# A nanobody against the outer membrane lipoprotein Blc

The target was the bacterial outer membrane lipoprotein Blc: MKKILQCIRYLALFTLPATLSGCLGYPAGVAPVSDFDINRYLGKWYEIARLDHPFERGLSEVTAEYSLREDDSVKVLNQGYSAADSEWESATGVARFVTGTDQGYLKVSFFGPFYGSYVVFELDHDNYEWAFVSGPNHDYLWLLSRSPHPDEALKARFVSTAKARGFDTTALIFVEHGALAPPSP

The starting nanobody, numbered sequentially along its chain, was: DVQLVESGGGLVQPGGSLRLSCAASGFTASDYIMGWFRQAPGKEREFIGAIIWRGGSTFYAVSVKGRFTISRDNSKNTLYLQMNSLRPEDTAVYYCAAKALSSTDPDEDDNYWGQGTLVTVSS

The two are predicted to dock like this:
Amino acid sequence: MKKILQCIRYLALFTLPATLSGCLGYPAGVAPVSDFDINRYLGKWYEIARLDHPFERGLSEVTAEYSLREDDSVKVLNQGYSAADSEWESATGVARFVTGTDQGYLKVSFFGPFYGSYVVFELDHDNYEWAFVSGPNHDYLWLLSRSPHPDEALKARFVSTAKARGFDTTALIFVEHGALAPPSP
Amino acid sequence: DVQLVESGGGLVQPGGSLRLSCAASGFTASDYIMGWFRQAPGKEREFIGAIIWRGGSTFYAVSVKGRFTISRDNSKNTLYLQMNSLRPEDTAVYYCAAKALSSTDPDEDDNYWGQGTLVTVSS
Repeated sequence: MKKILQCIRYLALFTLPATLSGCLGYPAGVAPVSDFDINRYLGKWYEIARLDHPFERGLSEVTAEYSLREDDSVKVLNQGYSAADSEWESATGVARFVTGTDQGYLKVSFFGPFYGSYVVFELDHDNYEWAFVSGPNHDYLWLLSRSPHPDEALKARFVSTAKARGFDTTALIFVEHGALAPPSP
Repeated sequence: DVQLVESGGGLVQPGGSLRLSCAASGFTASDYIMGWFRQAPGKEREFIGAIIWRGGSTFYAVSVKGRFTISRDNSKNTLYLQMNSLRPEDTAVYYCAAKALSSTDPDEDDNYWGQGTLVTVSS
């Protein structure tokens, strides 16, 4: 009787942290894609749309570039143009897989030891031409594309999907990309 | 050499306000992200908030959002943390940190750290 009660107390104490870790990672209805291949995800992505936040406020021409590091973590290079400051801004960070390398669930840091969630919840599995990305909650949303000017069908699909998943699509900013941006090969 | 020196810590009553300063030397802050962390006794170091110096963009941990404000003074190369509506759970040693925007690995420990300043929130 006493041994069983002691075991129950220990189990309750140790199971709570695991539940909190799993639930705090991303919004309900925004599960990471499976069969994710990081090697196909590397390279340059154009940010086509975002829900705005302090890191990107006022930026246009926003891109992200991903490359593998020697320790198999992902180097993140974010760049954008500030019209207010008439200059380009950049930030370099690191991303790591949270659950496994075949899941579109990463964490990103630009200022260690702090990490934020990076969740690919929709992906062009055939060609890796576009991705829908969420952060830790419904305030963080991105549409990424290999092209700076994807067709209107993709944008419409993104808005519809995001709305269905509980994001505030009326707050979306569609990012301007100028004619001087490098074309895709 | 890079140095970060925090100041402005002390004893404050619940609901009070306090302003911390972090004087930076030995580098040009515009190439850096700078921010505040805190550590309560027996707890791990907690992120408070940061600023990308060049653009002035700030962001905050959920625990302090709406109560704490980060600002900078380019002429003094100084980072500030304005803390309002202080609570007993804000009691901690507060650390200023800086990381070069070129640094990519938080596990490489490329951050510069100050020595910390103690904030005690108590009746």

Every structure here was predicted, and every binding outcome was computed from those structures rather than measured.

## The binder's CDR2 and CDR3 loops

We began with K99W, in the binder's CDR3, which was predicted to bind worse than the starting design. The lysine had rested against F111 in a target loop, and with tryptophan the nanobody could not be placed reliably. Perhaps a broad, rigid ring did not fit where a flexible chain had. The starting design remained the template, meaning the best design so far, on which each mutation was made.

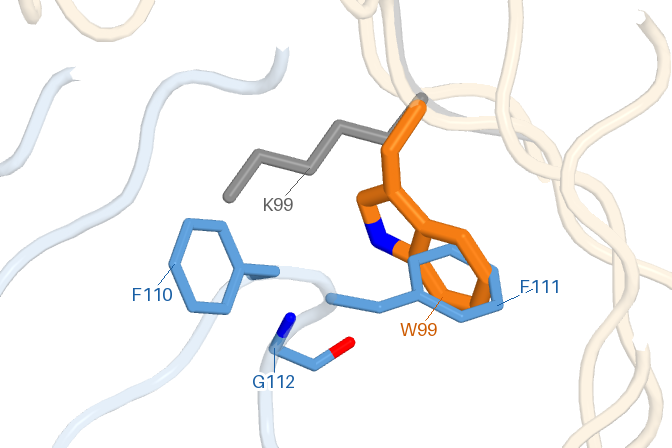
K99W, laid onto the earlier design's pose, is shown near target F110, F111 and G112, with the old side chain gray, the new one orange and target residues blue. Each close-up shows one of several predicted models, with close polar atoms joined by dashes; the description keeps to bonds found in a majority of the models.

The next step, G55R in CDR2, scored far above the template. Glycine had only grazed target D85 and E89. Arginine formed a salt bridge with E89, lay against target L59 and hydrogen-bonded to the target backbone at P54, F55 and R57. Its long reach and positive tip presumably suited a patch offering both an acid and backbone carbonyls. R55 was carried forward.

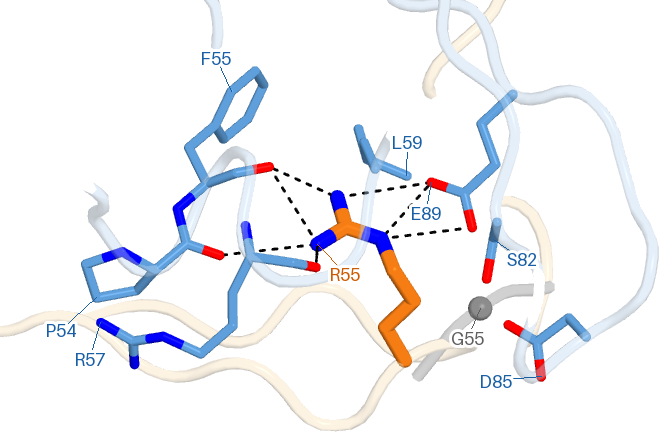
G55R is shown among target P54, F55, R57, L59, D85 and E89.

Back in CDR3, N111Y was predicted to be very damaging. Like asparagine, tyrosine touched target F111 and hydrogen-bonded to the backbone of target G112, and it also leaned on G112. However, binder A97 came off target F111, and binder P106 lost its backbone hydrogen bond with G112. The ring may have crowded its neighbours, and we kept N111.

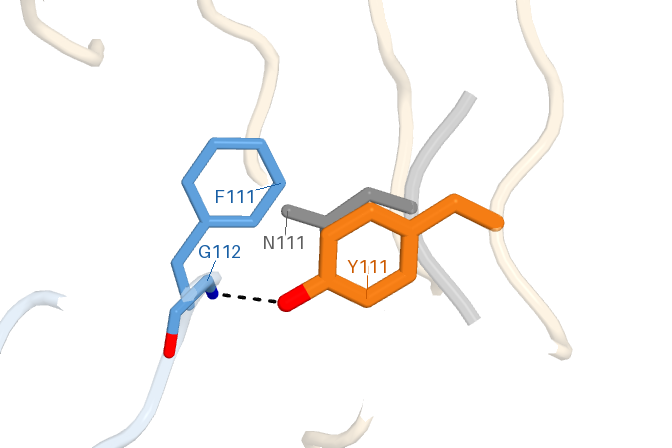
N111Y appears beside target F111 and G112.

In CDR2, R54A was computed to be unfavorable and was dropped. Arginine had lain against target D85, whereas alanine held no lasting contact. Next door, binder R55 lost its hold on target P54 and L59, and binder L101 lost a backbone hydrogen bond with target T92. R54 thus seemed to help steady a wider region.

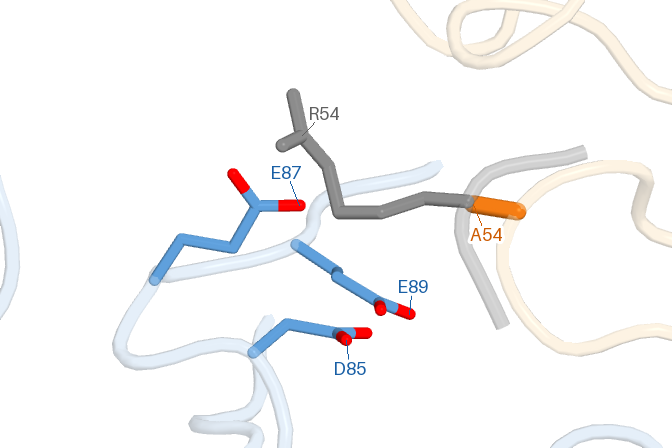
R54A is drawn with target D85, E87 and E89.

Then came P106I in CDR3, which was predicted to bind better. Proline had covered G93 and V94 on a target strand, and isoleucine extended that coverage to target R69 and T92. Proline's backbone bond with target G112 disappeared, as did one from binder T104 to R69, but the backbone of binder L101 gained a hydrogen bond to T92. The broader packing of a branched side chain probably outweighed the losses. I106 joined R55 in the template.

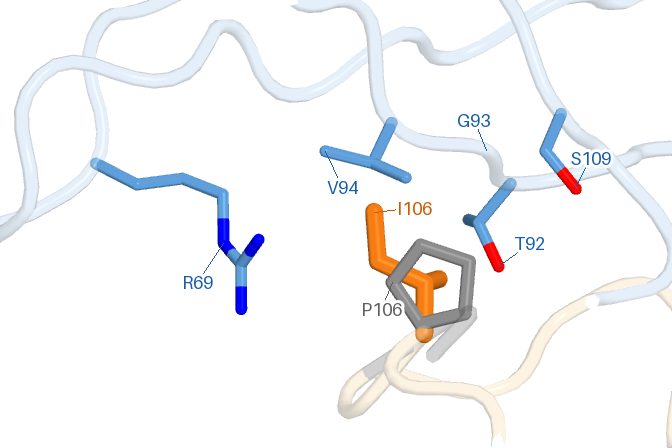
P106I is shown against target R69, T92, G93 and V94.

## Around the target's F111 loop and the nearby strand

On this template we returned to N111Y, and it was inferior by the score. Tyrosine again preserved asparagine's contacts with target F111 and G112, but the nanobody shifted. Binder A97 left F111 once more, and binder R55 and L101 lost hydrogen bonds to target P54 and T92, respectively. The smaller amide apparently fitted better in both settings, so it stayed.

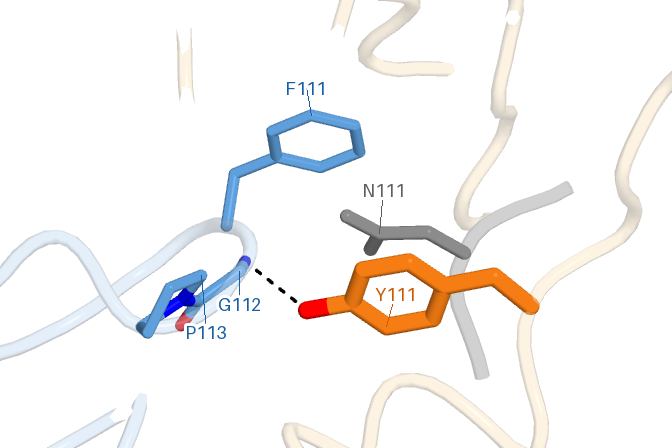
N111Y is drawn with target F111, G112 and P113.

The CDR1 mutation I33V scored below the template and was not kept. Both side chains touched target F111, and the losses lay elsewhere: hydrogen bonds from binder S57 to target P54 and from binder L101 to target T92, and the contact of binder I106 with target G93. Removing a carbon may have subtly changed how the binder sat on that ring.

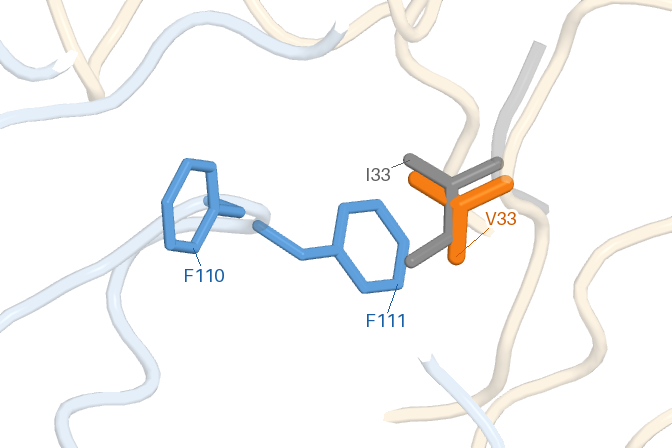
I33V appears next to target F110 and F111.

At the base of CDR3, A98S was predicted to be tolerated, with essentially no change. Alanine and serine each only brushed target F111, so the hydroxyl probably had little to offer. Binder D31 came near the like charge of target E89, at no evident cost. The template kept A98.

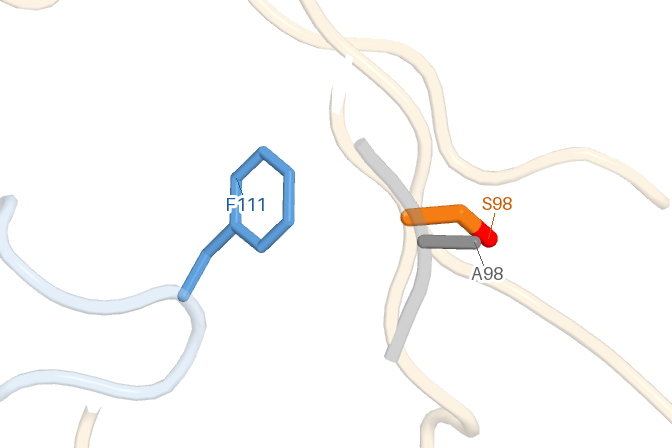
A98S is shown with target F111.

Further along CDR3, S102T scored about level with the template. Serine had skimmed target S90 and T92, and threonine settled against S90, presumably helped by its extra methyl group. The closer contact brought no computed benefit, and the mutation was not adopted.

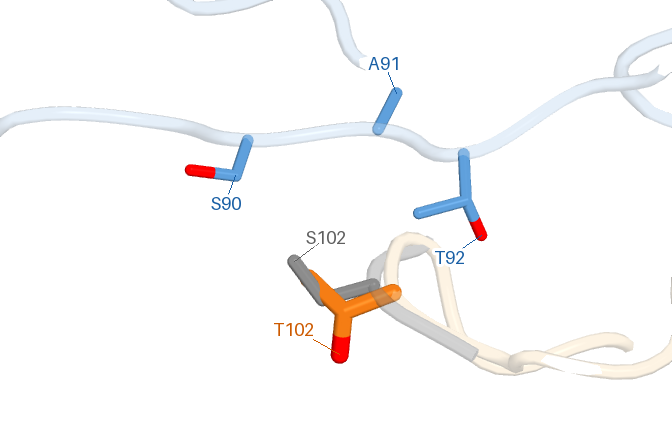
S102T is drawn alongside target S90, A91 and T92.

With K99Y, also in CDR3, the nanobody was predicted to bind far worse. In this template, lysine lay along target F110 and F111 and hydrogen-bonded to the backbone of target T92. Tyrosine, like tryptophan before it, left the binding position uncertain. The site seemed to need a slender chain with a charged tip, and K99 remained.

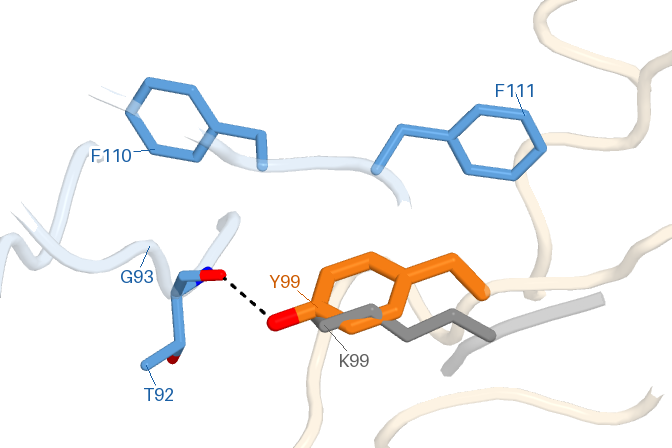
K99Y is shown near target T92, G93, F110 and F111.

Our next step, G35Y in CDR1, was computed to be highly unfavorable. Glycine had been just within reach of target F111, and the tyrosine variant gave no dependable complex to inspect. A plausible reading was that the new ring took space needed by the target's own. The template did not change.

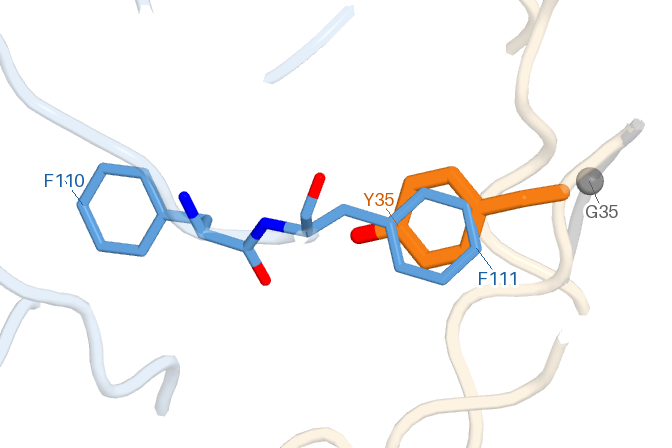
G35Y, laid onto the earlier design's pose, appears with target F110 and F111.

At the same position, G35A scored far below the template. The methyl group did meet target F111, but the binder moved: its A50 lost F111, its W113 lost target P113, and its L101 lost a hydrogen bond to target T92. Taken with the tyrosine result, this suggested that glycine's contribution was empty space, and we kept it.

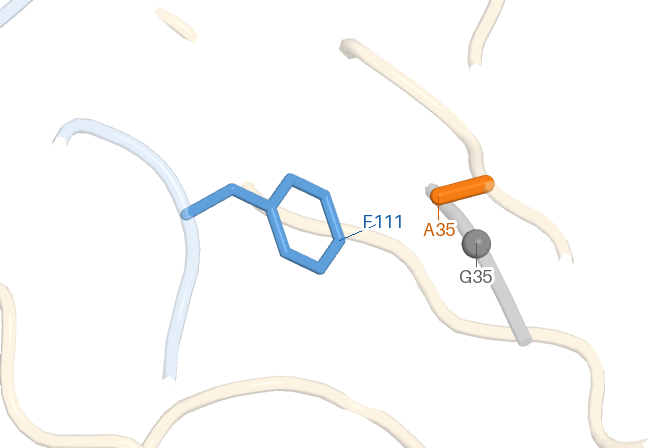
G35A is drawn beside target F111.

## The target from D85 to T92 and its surroundings

In CDR3, L101G was predicted to be severely damaging and was discarded. Leucine had rested on target A91 while its backbone hydrogen-bonded with target T92. Glycine sustained none of this, the nanobody shifted, and binder S57 lost its hydrogen bond to target P54. The leucine side chain had probably held the backbone in place against the strand.

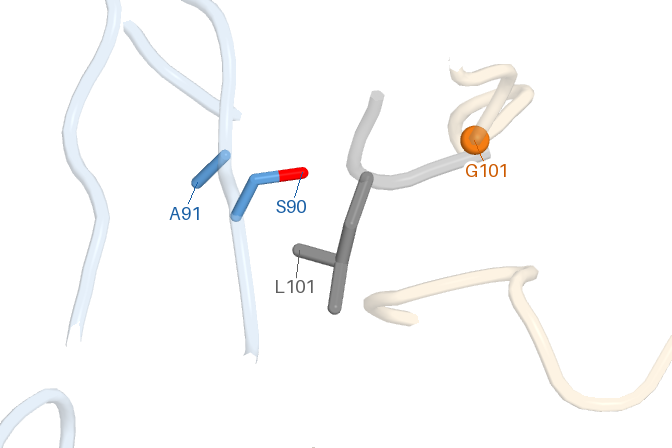
L101G is shown with target S90 and A91.

One residue along, S102D was superior by the score. Where serine had made only glancing contact, aspartate sat against target S90, and binder L101 took over from binder R55 in packing against target E89. Threonine had also reached S90 without benefit, and aspartate formed no salt bridge, so the contacts did not fully explain the gain. D102 entered the template alongside R55 and I106.

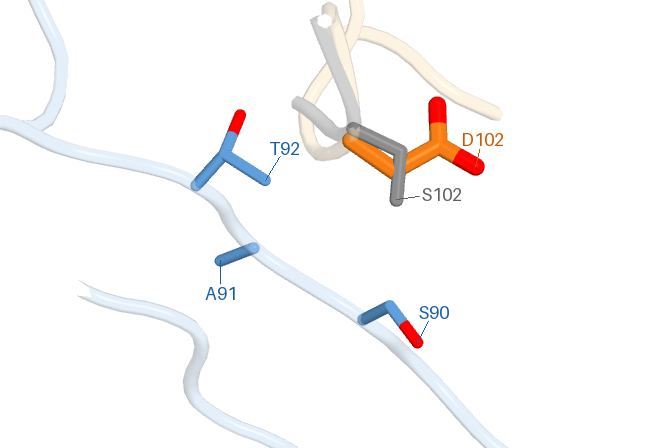
S102D appears alongside target S90, A91 and T92.

We then tried L101A, which was predicted to bind much worse. Alanine retained the backbone pairing with target T92 but gave up leucine's contacts with target E89 and A91. The binder moved, its D102 left target S90, and its S103 lost a hydrogen bond to T92. A methyl group was apparently too little to anchor this stretch, so leucine stayed.

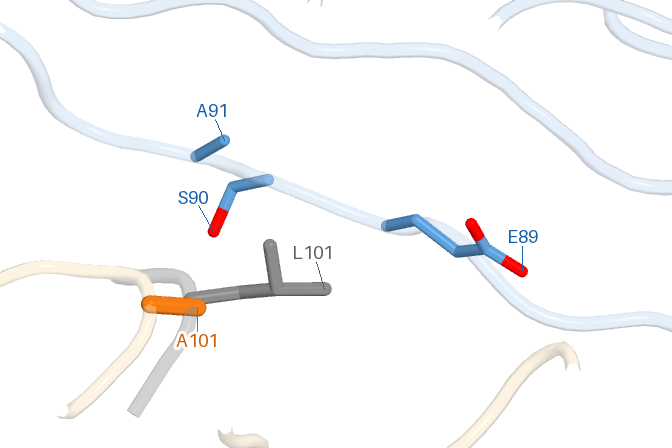
L101A is drawn near target E89, S90 and A91.

Over in CDR2, R54S was computed to be unfavorable. By now the arginine lay against target D85 and E87 and formed a salt bridge with E87, whereas serine scarcely reached the target. Binder L101 lost target E89, and binder D31 approached that like charge. As with alanine, a short neutral side chain seemed a poor match for this acidic patch, and R54 was retained.

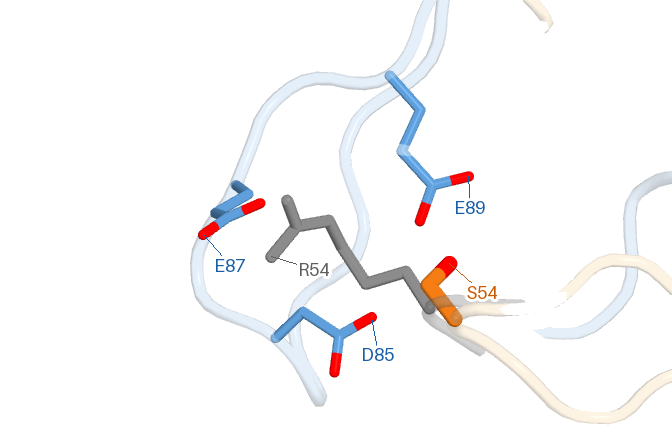
R54S is shown among target D85, E87 and E89.

Repeated on the template carrying D102, K99Y was far inferior by the score and was set aside. Lysine here hydrogen-bonded to the target backbone at F110 as well as T92, while lying along F110 and F111. With tyrosine there was again no trustworthy placement, in keeping with the idea that a ring could not do lysine's job.

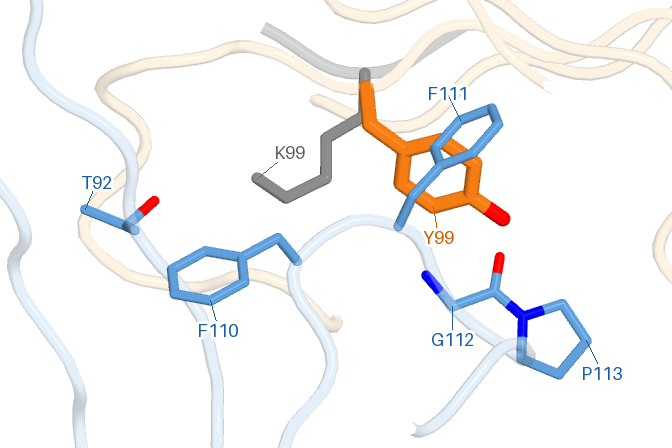
K99Y, laid onto the earlier design's pose, is drawn with target T92, F110, F111, G112 and P113.

The CDR3 mutation L101Y scored far below the template. Tyrosine merely brushed target S90 and T92, losing leucine's packing and its backbone bonds. As the nanobody shifted, binder D102 lost target S90, binder S103 lost its bond to T92, and binder R54 came off target D85. Smaller and larger replacements had now both fared badly, which pointed to a need for leucine's particular shape. L101 remained.

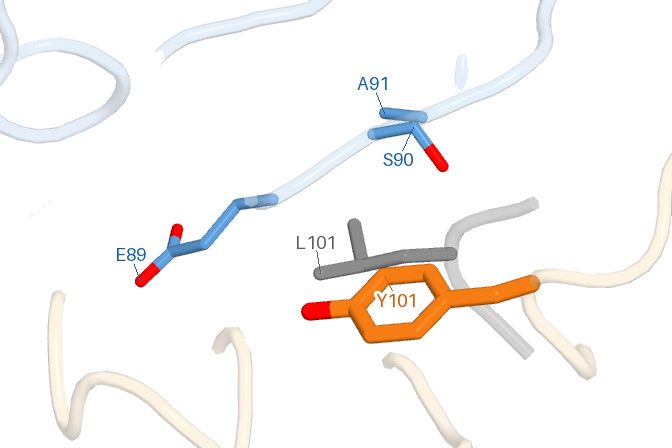
L101Y appears beside target E89, S90 and A91.

## The whole interface

The best design carried G55R, P106I and S102D. Its interface was modelled with confidence, and it was predicted to bind far better than the starting nanobody.

Its sequence was: DVQLVESGGGLVQPGGSLRLSCAASGFTASDYIMGWFRQAPGKEREFIGAIIWRRGSTFYAVSVKGRFTISRDNSKNTLYLQMNSLRPEDTAVYYCAAKALDSTDIDEDDNYWGQGTLVTVSS

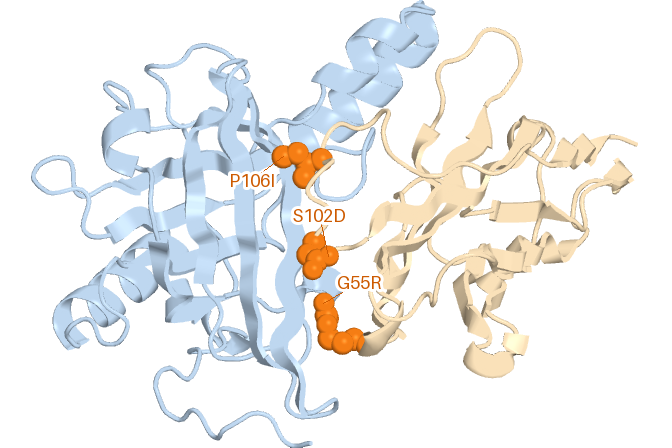
The whole final complex is shown with the target pale blue, the binder pale orange and the side chains that differ from the start as orange spheres.

So what did Blc want from a binder? At its acidic D85, E87 and E89, the predictions favored long, positive side chains: binder R54 and R55, the latter also bonding to the backbone of a neighbouring target loop. Along the target strand from E89 to V94, they favored branched aliphatic residues, with leucine at binder position 101 and isoleucine at 106. Aspartate was preferred at 102, for less clear reasons.

Around target F111, the predictions favored leaving the binder's pocket as it was: isoleucine at 33, glycine at 35 to leave room, a flexible lysine at 99 and a compact asparagine at 111. They argued against aromatic rings at binder positions 35, 99, 101 and 111, against even a methyl group at 35, and against shortening the side chains at 33, 54 or 101.